The target was the DUF5071 domain-containing protein from Flavobacterium columnare.

Target sequence: MNKSNLIPKNKEDVEFIKELELQSIEKVKEVIEELLEWMQDGNWPQASLIANYLKPHLNYFEKEIINVLNTNDDMWKYWIMKSLVLNSNEMPSKKILDKISQICYNPTQDEKESEVDIVAYEILNKYTSLPRSSKSEP

Starting minibinder sequence: QFKLTDADLKWYFGEPAERNAKVREILAEFGLALPPDEALAKFKGLSPEDQAKFSKKVRKAVMLAQ

In silico complex, binder last:
């Protein structure tokens, strides 16, 4: 299968999404990394289209998510966490949540300046309930 | 493919202050607080380093305004 039709050819290409949306996630495994690269700026129309396709399948591409979170591209981390992990319809895997916890509680200075630690907190708060009740019951 | 196009840049140059005051501050910092076509011409006269610095700053400002 010619997989180049499943990714944008340039910043004016939005036609790729028509073919991408027809594919099951397992058919596009080889291009997931390239699709995530198009999410480096969430203001690009390609980024939103790709996020909508990918987010129901978050844990299928766990490795690619972790690879982004291990980079120094703080804006890319922000968009991936906000558009895919926070807005996911499924519980993120333990590996994803562990990395997000590291960012939340021990952020780099660049992660703080891009508020990646704040998104990490939002993700943990969504997927790990913290008691706010003052009731103390045996 | 990860570079801002002329259309992207003109969108930032036209950003009203009530929607994103930080973008207006960045435009002023780079001398680009001008009508969009004039700002684009001036932007293209900036060094590649300053073009990259501007692009990163406005992308972050819009990202954080979400």
């Amino acid at each position: 299968m010619n997989k180049s039709n499943l990714i944008p050819k340039n910043k004016e290409d939005v036609e790729f999404i028509k073919e991408l949306e027809l594919q099951s996630i397992e058919k596009v495994k080889e291009v997931i990394e390239e699709l995530l690269e198009w999410m480096q700026d969430g203001n690009w129309p390609q980024a939103s289209l790709i996020a909508n396709y990918l987010k129901p399948h978050l844990n299928y591409f766990e490795k690619e998510i972790i690879n982004v979170l291990n980079t120094n591209d703080d804006m890319w981390k922000y968009w991936i966490m906000k558009s895919l992990v926070l807005n996911s319809n499924e519980m993120p895997s333990k590996k994803i949540l562990d990395k997000i916890s590291q960012i939340c509680y021990n952020p780099t200075q660049d992660e703080k300046e891009s508020e990646v630690d704040i998104v990490a907190y939002e993700i943990l708060n969504k997927y790990t309930s913290l008691p706010r009740s003052s009731k103390s019951e045996p | 493919q990860f570079k801002l196009t002329d259309a992207d840049l003109k969108w930032y140059f036209g950003e009203p202050a009530e929607r994103n005051a930080k973008v207006r501050e960045i435009l002023a910092e780079f001398g680009l607080a001008l009508p969009p076509d004039e700002a684009l011409a001036k932007f293209k006269g900036l060094s590649p380093e300053d073009q990259a610095k501007f692009s990163k700053k406005v992308r972050k400002a819009v990202m954080l305004a979400q």

Every structure and outcome described here was a computational prediction, and none was measured in the laboratory.

The predicted consequence of L64V was greatly weakened binding. In the starting design, L64 on the binder's fourth helix had rested against target E115; with valine there, the binder could not be placed reliably. Valine is shorter and less suited to a helix, and either property may have mattered. The starting design remained the running best.

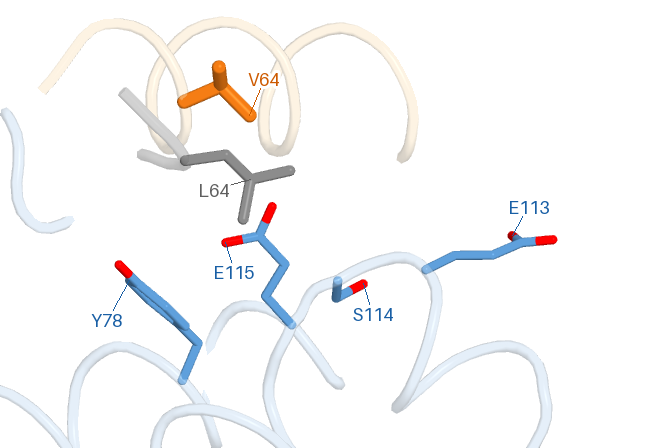
L64V near target Y78, E113, S114 and E115, with the old side chain gray, the new one orange and target residues blue. The close-ups each come from a single predicted structure, whose polar contacts are dashed; a bond that most other predictions lack is treated as absent in the text.

Adding K60R to the binder was expected to make binding tighter. The lysine, also on the fourth helix, had lain against target M75 and S114 and hydrogen-bonded to S114. Arginine gave up M75 but kept the S114 contacts, leaned on E113, and formed salt bridges with target D74, D110 and E113. Binder Y12 also gained a hydrogen bond to target D41, and binder K56 a salt bridge to D110. Arginine's longer reach and broad guanidinium group probably suited this acidic cluster. K60R was carried forward.

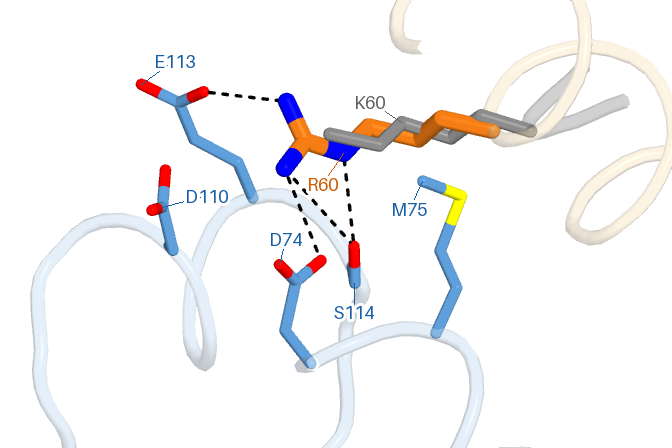
K60R with target D74, M75, D110, E113 and S114.

The F2T variant did essentially nothing to predicted binding relative to the running best. Both phenylalanine and threonine, in the binder's N-terminal loop, lay against target W44, suggesting that this contact did not require an aromatic ring. The change was not kept.

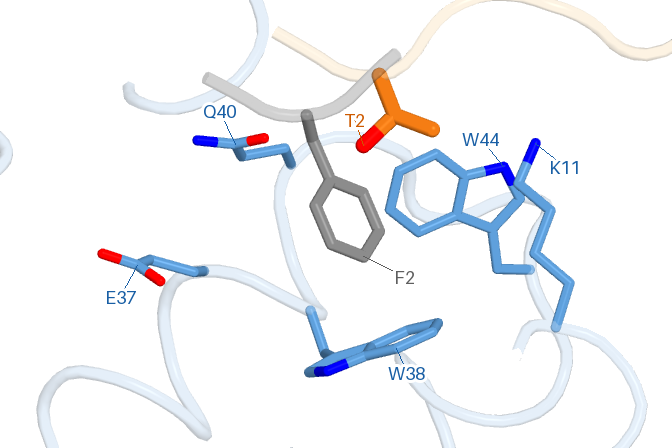
F2T with target K11, E37, W38, Q40 and W44.

The modeled complex suggested that T5D tightened binding to the target. In the running best, this loop threonine had only grazed target K11, whereas aspartate formed a salt bridge with it. A second negative charge near the lysine, which binder D8 had engaged from the start, was the likely benefit. T5D joined K60R in the running best.

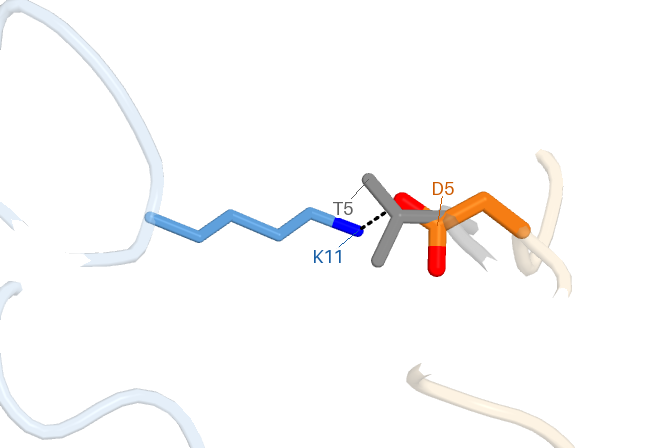
T5D with target K11.

The model suggested that F2L left affinity where it was. Binder F2 now lay against target Q40, D41 and W44, and leucine retained Q40 and W44. As with threonine, a smaller side chain seemed sufficient, and the running best was unchanged.

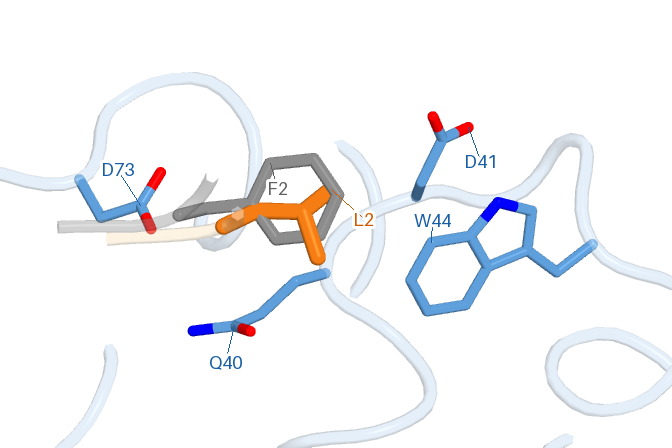
F2L with target Q40, D41, W44 and D73.

The predicted consequence of F2L+P16A+R19K+A33S was strengthened binding. This time binder L2 contacted target D41 and W44, losing phenylalanine's contact with Q40. Positions 16 and 19 in the binder's first helix and 33 in a loop had no consistent target contact before or after. Since F2L alone had been neutral, the contacts did not explain the gain. Replacing a helical proline might have steadied the fold, but no candidate tested that separately. All four changes were carried forward.

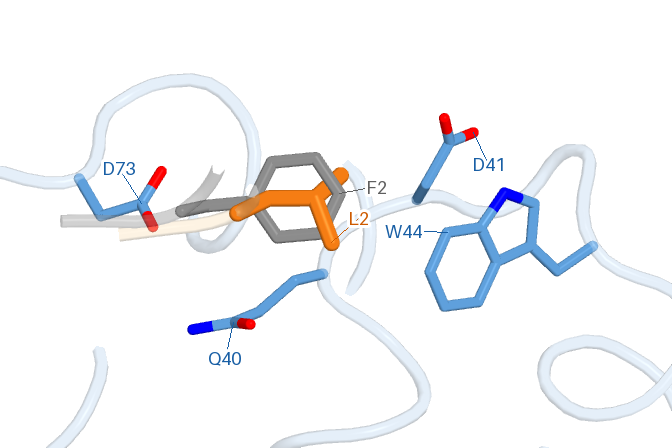
F2L, from the combined candidate, with target Q40, D41, W44 and D73.

Adding R60T was expected to make binding much weaker. Threonine only brushed target M75, E113 and S114, without arginine's salt bridges or its hydrogen bond to S114. A short, neutral side chain could presumably neither reach nor complement the acidic cluster. The binder kept R60.

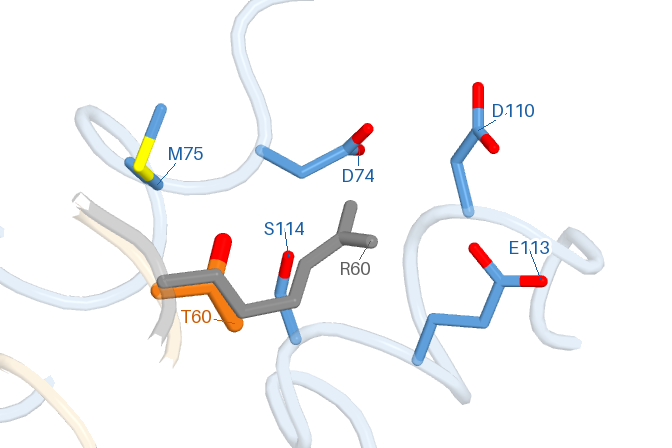
R60T with target D74, M75, D110, E113 and S114.

What the D8I variant did to predicted binding was to reduce it sharply. The aspartate, in the binder's first helix, had formed a salt bridge with target K11. Isoleucine instead made nonpolar contact with K11 and W44, and binder K56 lost its salt bridge to target D74. The new packing apparently could not replace the charge pairing, and D8 stayed.

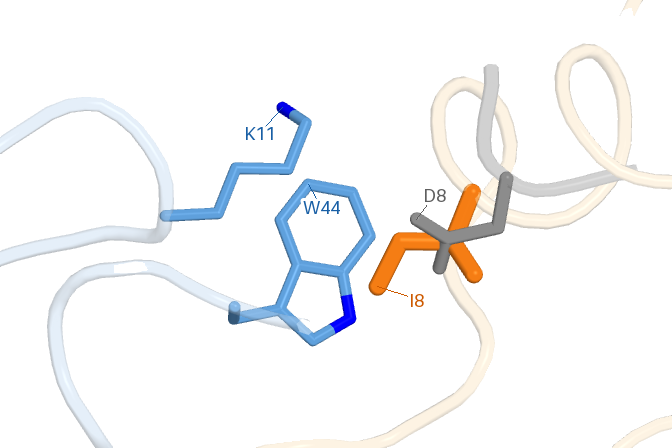
D8I with target K11 and W44.

The modeled complex suggested that R60N greatly loosened binding. Asparagine preserved the hydrogen bond to target S114 but none of arginine's salt bridges, and binder K56 lost hold of target D74 and M75. The S114 bond alone therefore seemed insufficient, and the change was discarded.

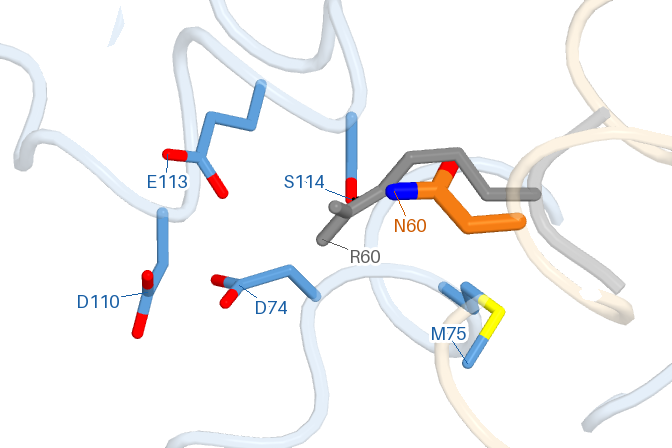
R60N with target D74, M75, D110, E113 and S114.

The model suggested that L2V+D5N+D8R+K56M left affinity far lower than before. No dependable binding arrangement emerged. The changes altered the binder residue beside target W44, removed both acidic partners of target K11, making one positive, and neutralized the lysine that had paired with target D74 and D110. Lost charge complementarity was a plausible cause, although no single change could be blamed. None was kept.

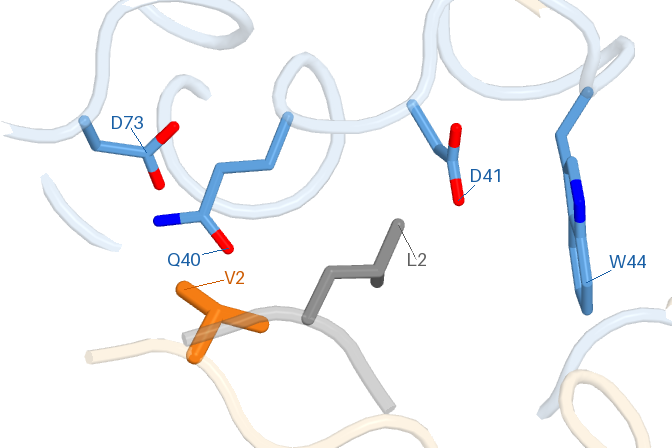
L2V, from the combined candidate, with target Q40, D41, W44 and D73.

The predicted consequence of Y12K was weakened binding. The tyrosine, in the binder's first helix, had made only marginal contact with target D41, and lysine found no lasting partner. Binder R59 gained a salt bridge to target D73, while binder K56 lost its contacts with D74 and M75. Tyrosine may thus have helped indirectly, by supporting the arrangement of other residues. Y12 was retained.

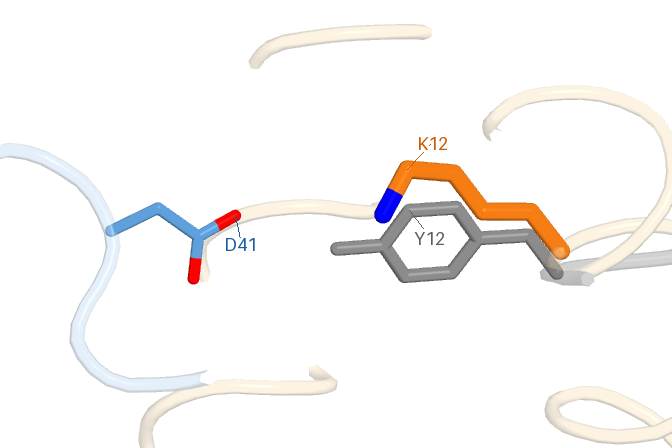
Y12K with target D41.

Adding K56S was expected to leave binding about the same. The binder shifted on the target. In place of the lysine's salt bridges to target D74 and D110, this fourth-helix serine sat against D73 and M75 and hydrogen-bonded to the backbone of D74 and M75. Binder Q1 gained backbone hydrogen bonds to target E37 and Q40, and binder K3 one to K11. Meanwhile, binder L2 left D41 and W44, and binder D5 lost its salt bridge to K11. Gains and losses appeared to balance, and K56 stayed in the running best.

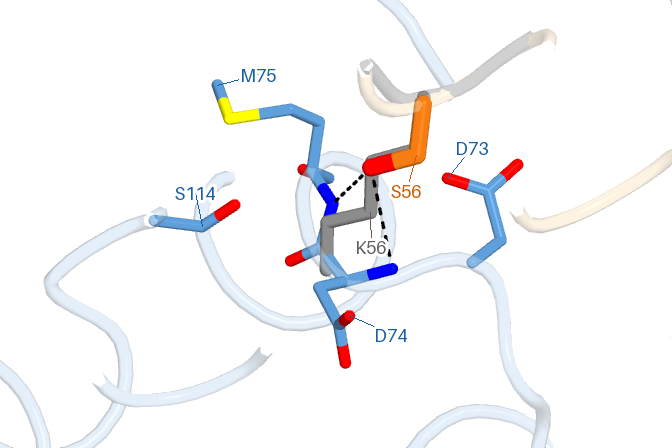
K56S with target D73, D74, M75 and S114, the old binder laid onto the new pose.

The D5Q+D8A+K56H+Q66W variant greatly reduced predicted binding. Its position on the target was uncertain, so new contacts could not be assigned. Again both acidic partners of target K11 were gone, along with the lysine at binder position 56, while a bulky tryptophan replaced the terminal glutamine that had rested on target W79. The recurring loss of the acidic pair was suggestive but did not isolate a cause. The candidate was set aside.

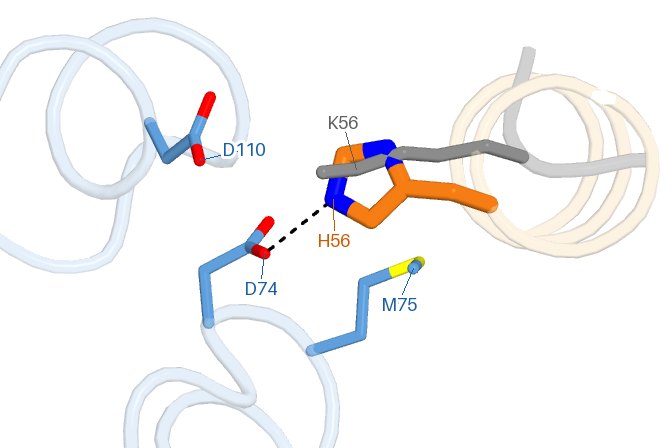
K56H, from the combined candidate, with target D74, M75 and D110.

The modeled complex suggested that Q1R+D5N+R60Y+L64G loosened binding severely. This candidate also lacked a reliable placement. Binder Q1 had scarcely met target D73, but the other changes removed a charge facing target K11, the arginine serving the acidic cluster, and the side chain against E115. Positions 60 and 64 had each proved sensitive alone, though their shares in this loss could not be separated. The running best stood.

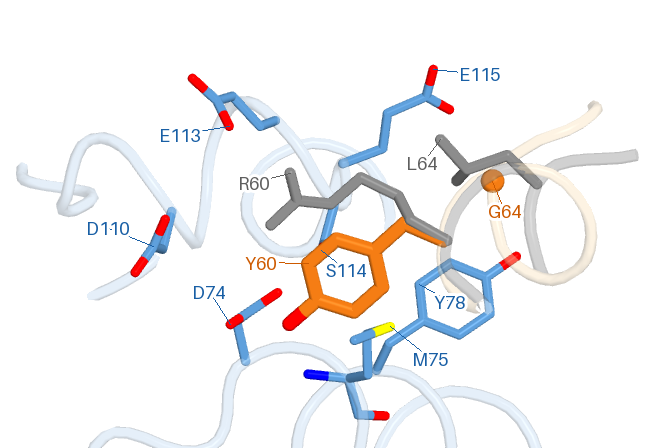
R60Y+L64G with target D74, M75, Y78, D110, E113, S114 and E115, the variant laid onto the earlier design's pose.

The model suggested that L64Q left affinity much lower than before. Glutamine exchanged leucine's packing against target E115 for a hydrogen bond to the backbone of target E113. Taken with the valine result, this implied that the site favored leucine's combination of length and nonpolar shape, despite the acidic neighbors. L64 was retained.

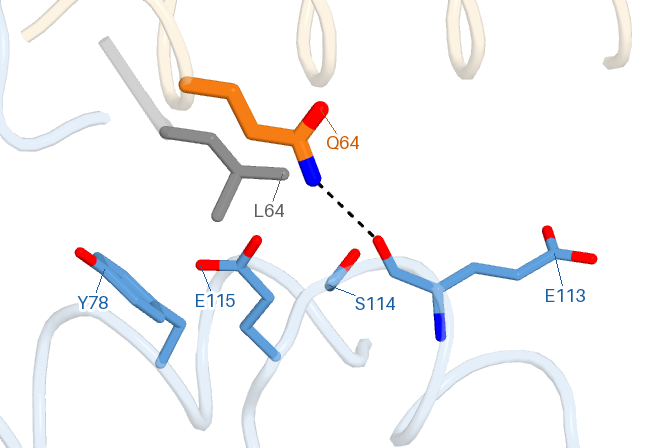
L64Q with target Y78, E113, S114 and E115.

The predicted consequence of R60L was weakened binding. Leucine lay against target M75 and S114 but lost arginine's salt bridges and hydrogen bond. Binder L2 also lost contact with target D41, and binder K56 its bridge to D74. The decline was smaller than with threonine or asparagine, perhaps because leucine packed better and suited the helix. R60 again stayed.

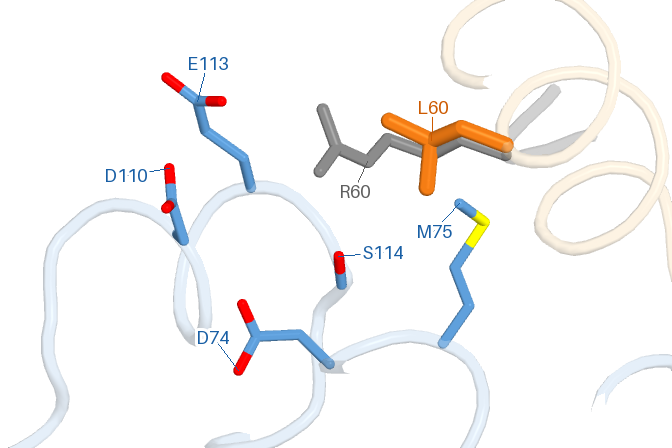
R60L with target D74, M75, D110, E113 and S114.

The best design overall was therefore F2L+T5D+P16A+R19K+A33S+K60R. It had a confidently modeled interface and was predicted to bind far better than the starting design.

Final sequence: QLKLDDADLKWYFGEAAEKNAKVREILAEFGLSLPPDEALAKFKGLSPEDQAKFSKKVRRAVMLAQ

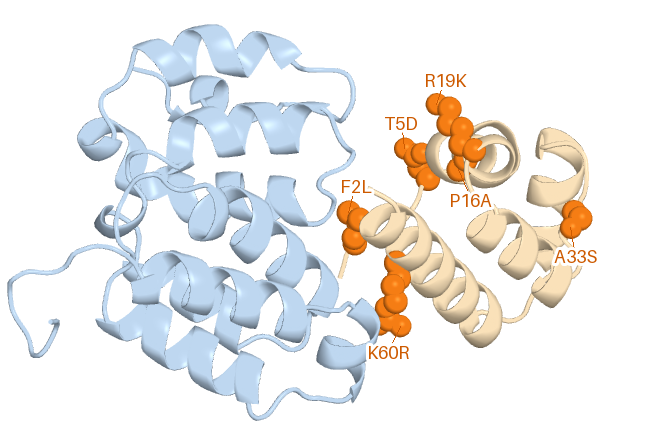
The whole final complex, with the target pale blue, the binder pale orange and side chains that differ from the start as orange spheres.

The predictions favored a binder that complemented two oppositely charged regions of the target. The acidic cluster of target D74, D110 and E113 was best served by arginine at binder position 60, where lysine did less well and threonine, asparagine and leucine were all unfavorable. Target K11 favored acidic side chains at binder positions 5 and 8. Binder K56 added salt bridges to the acidic cluster, although serine did about as well in a shifted arrangement.

Around these charges, the predictions favored leucine at binder position 64, against target E115, and tyrosine over lysine at position 12. Position 2, beside target W44, accepted phenylalanine, leucine or threonine. Binder M63 lay against target M75, Y78, W79 and S114, and binder R59 met M75 and the backbone of Q40, but neither was varied, so their preferences remained unknown. The changes to avoid, by these predictions, were those that removed the long positive side chain at position 60, stripped the negative charge facing target K11, or made position 64 shorter or polar.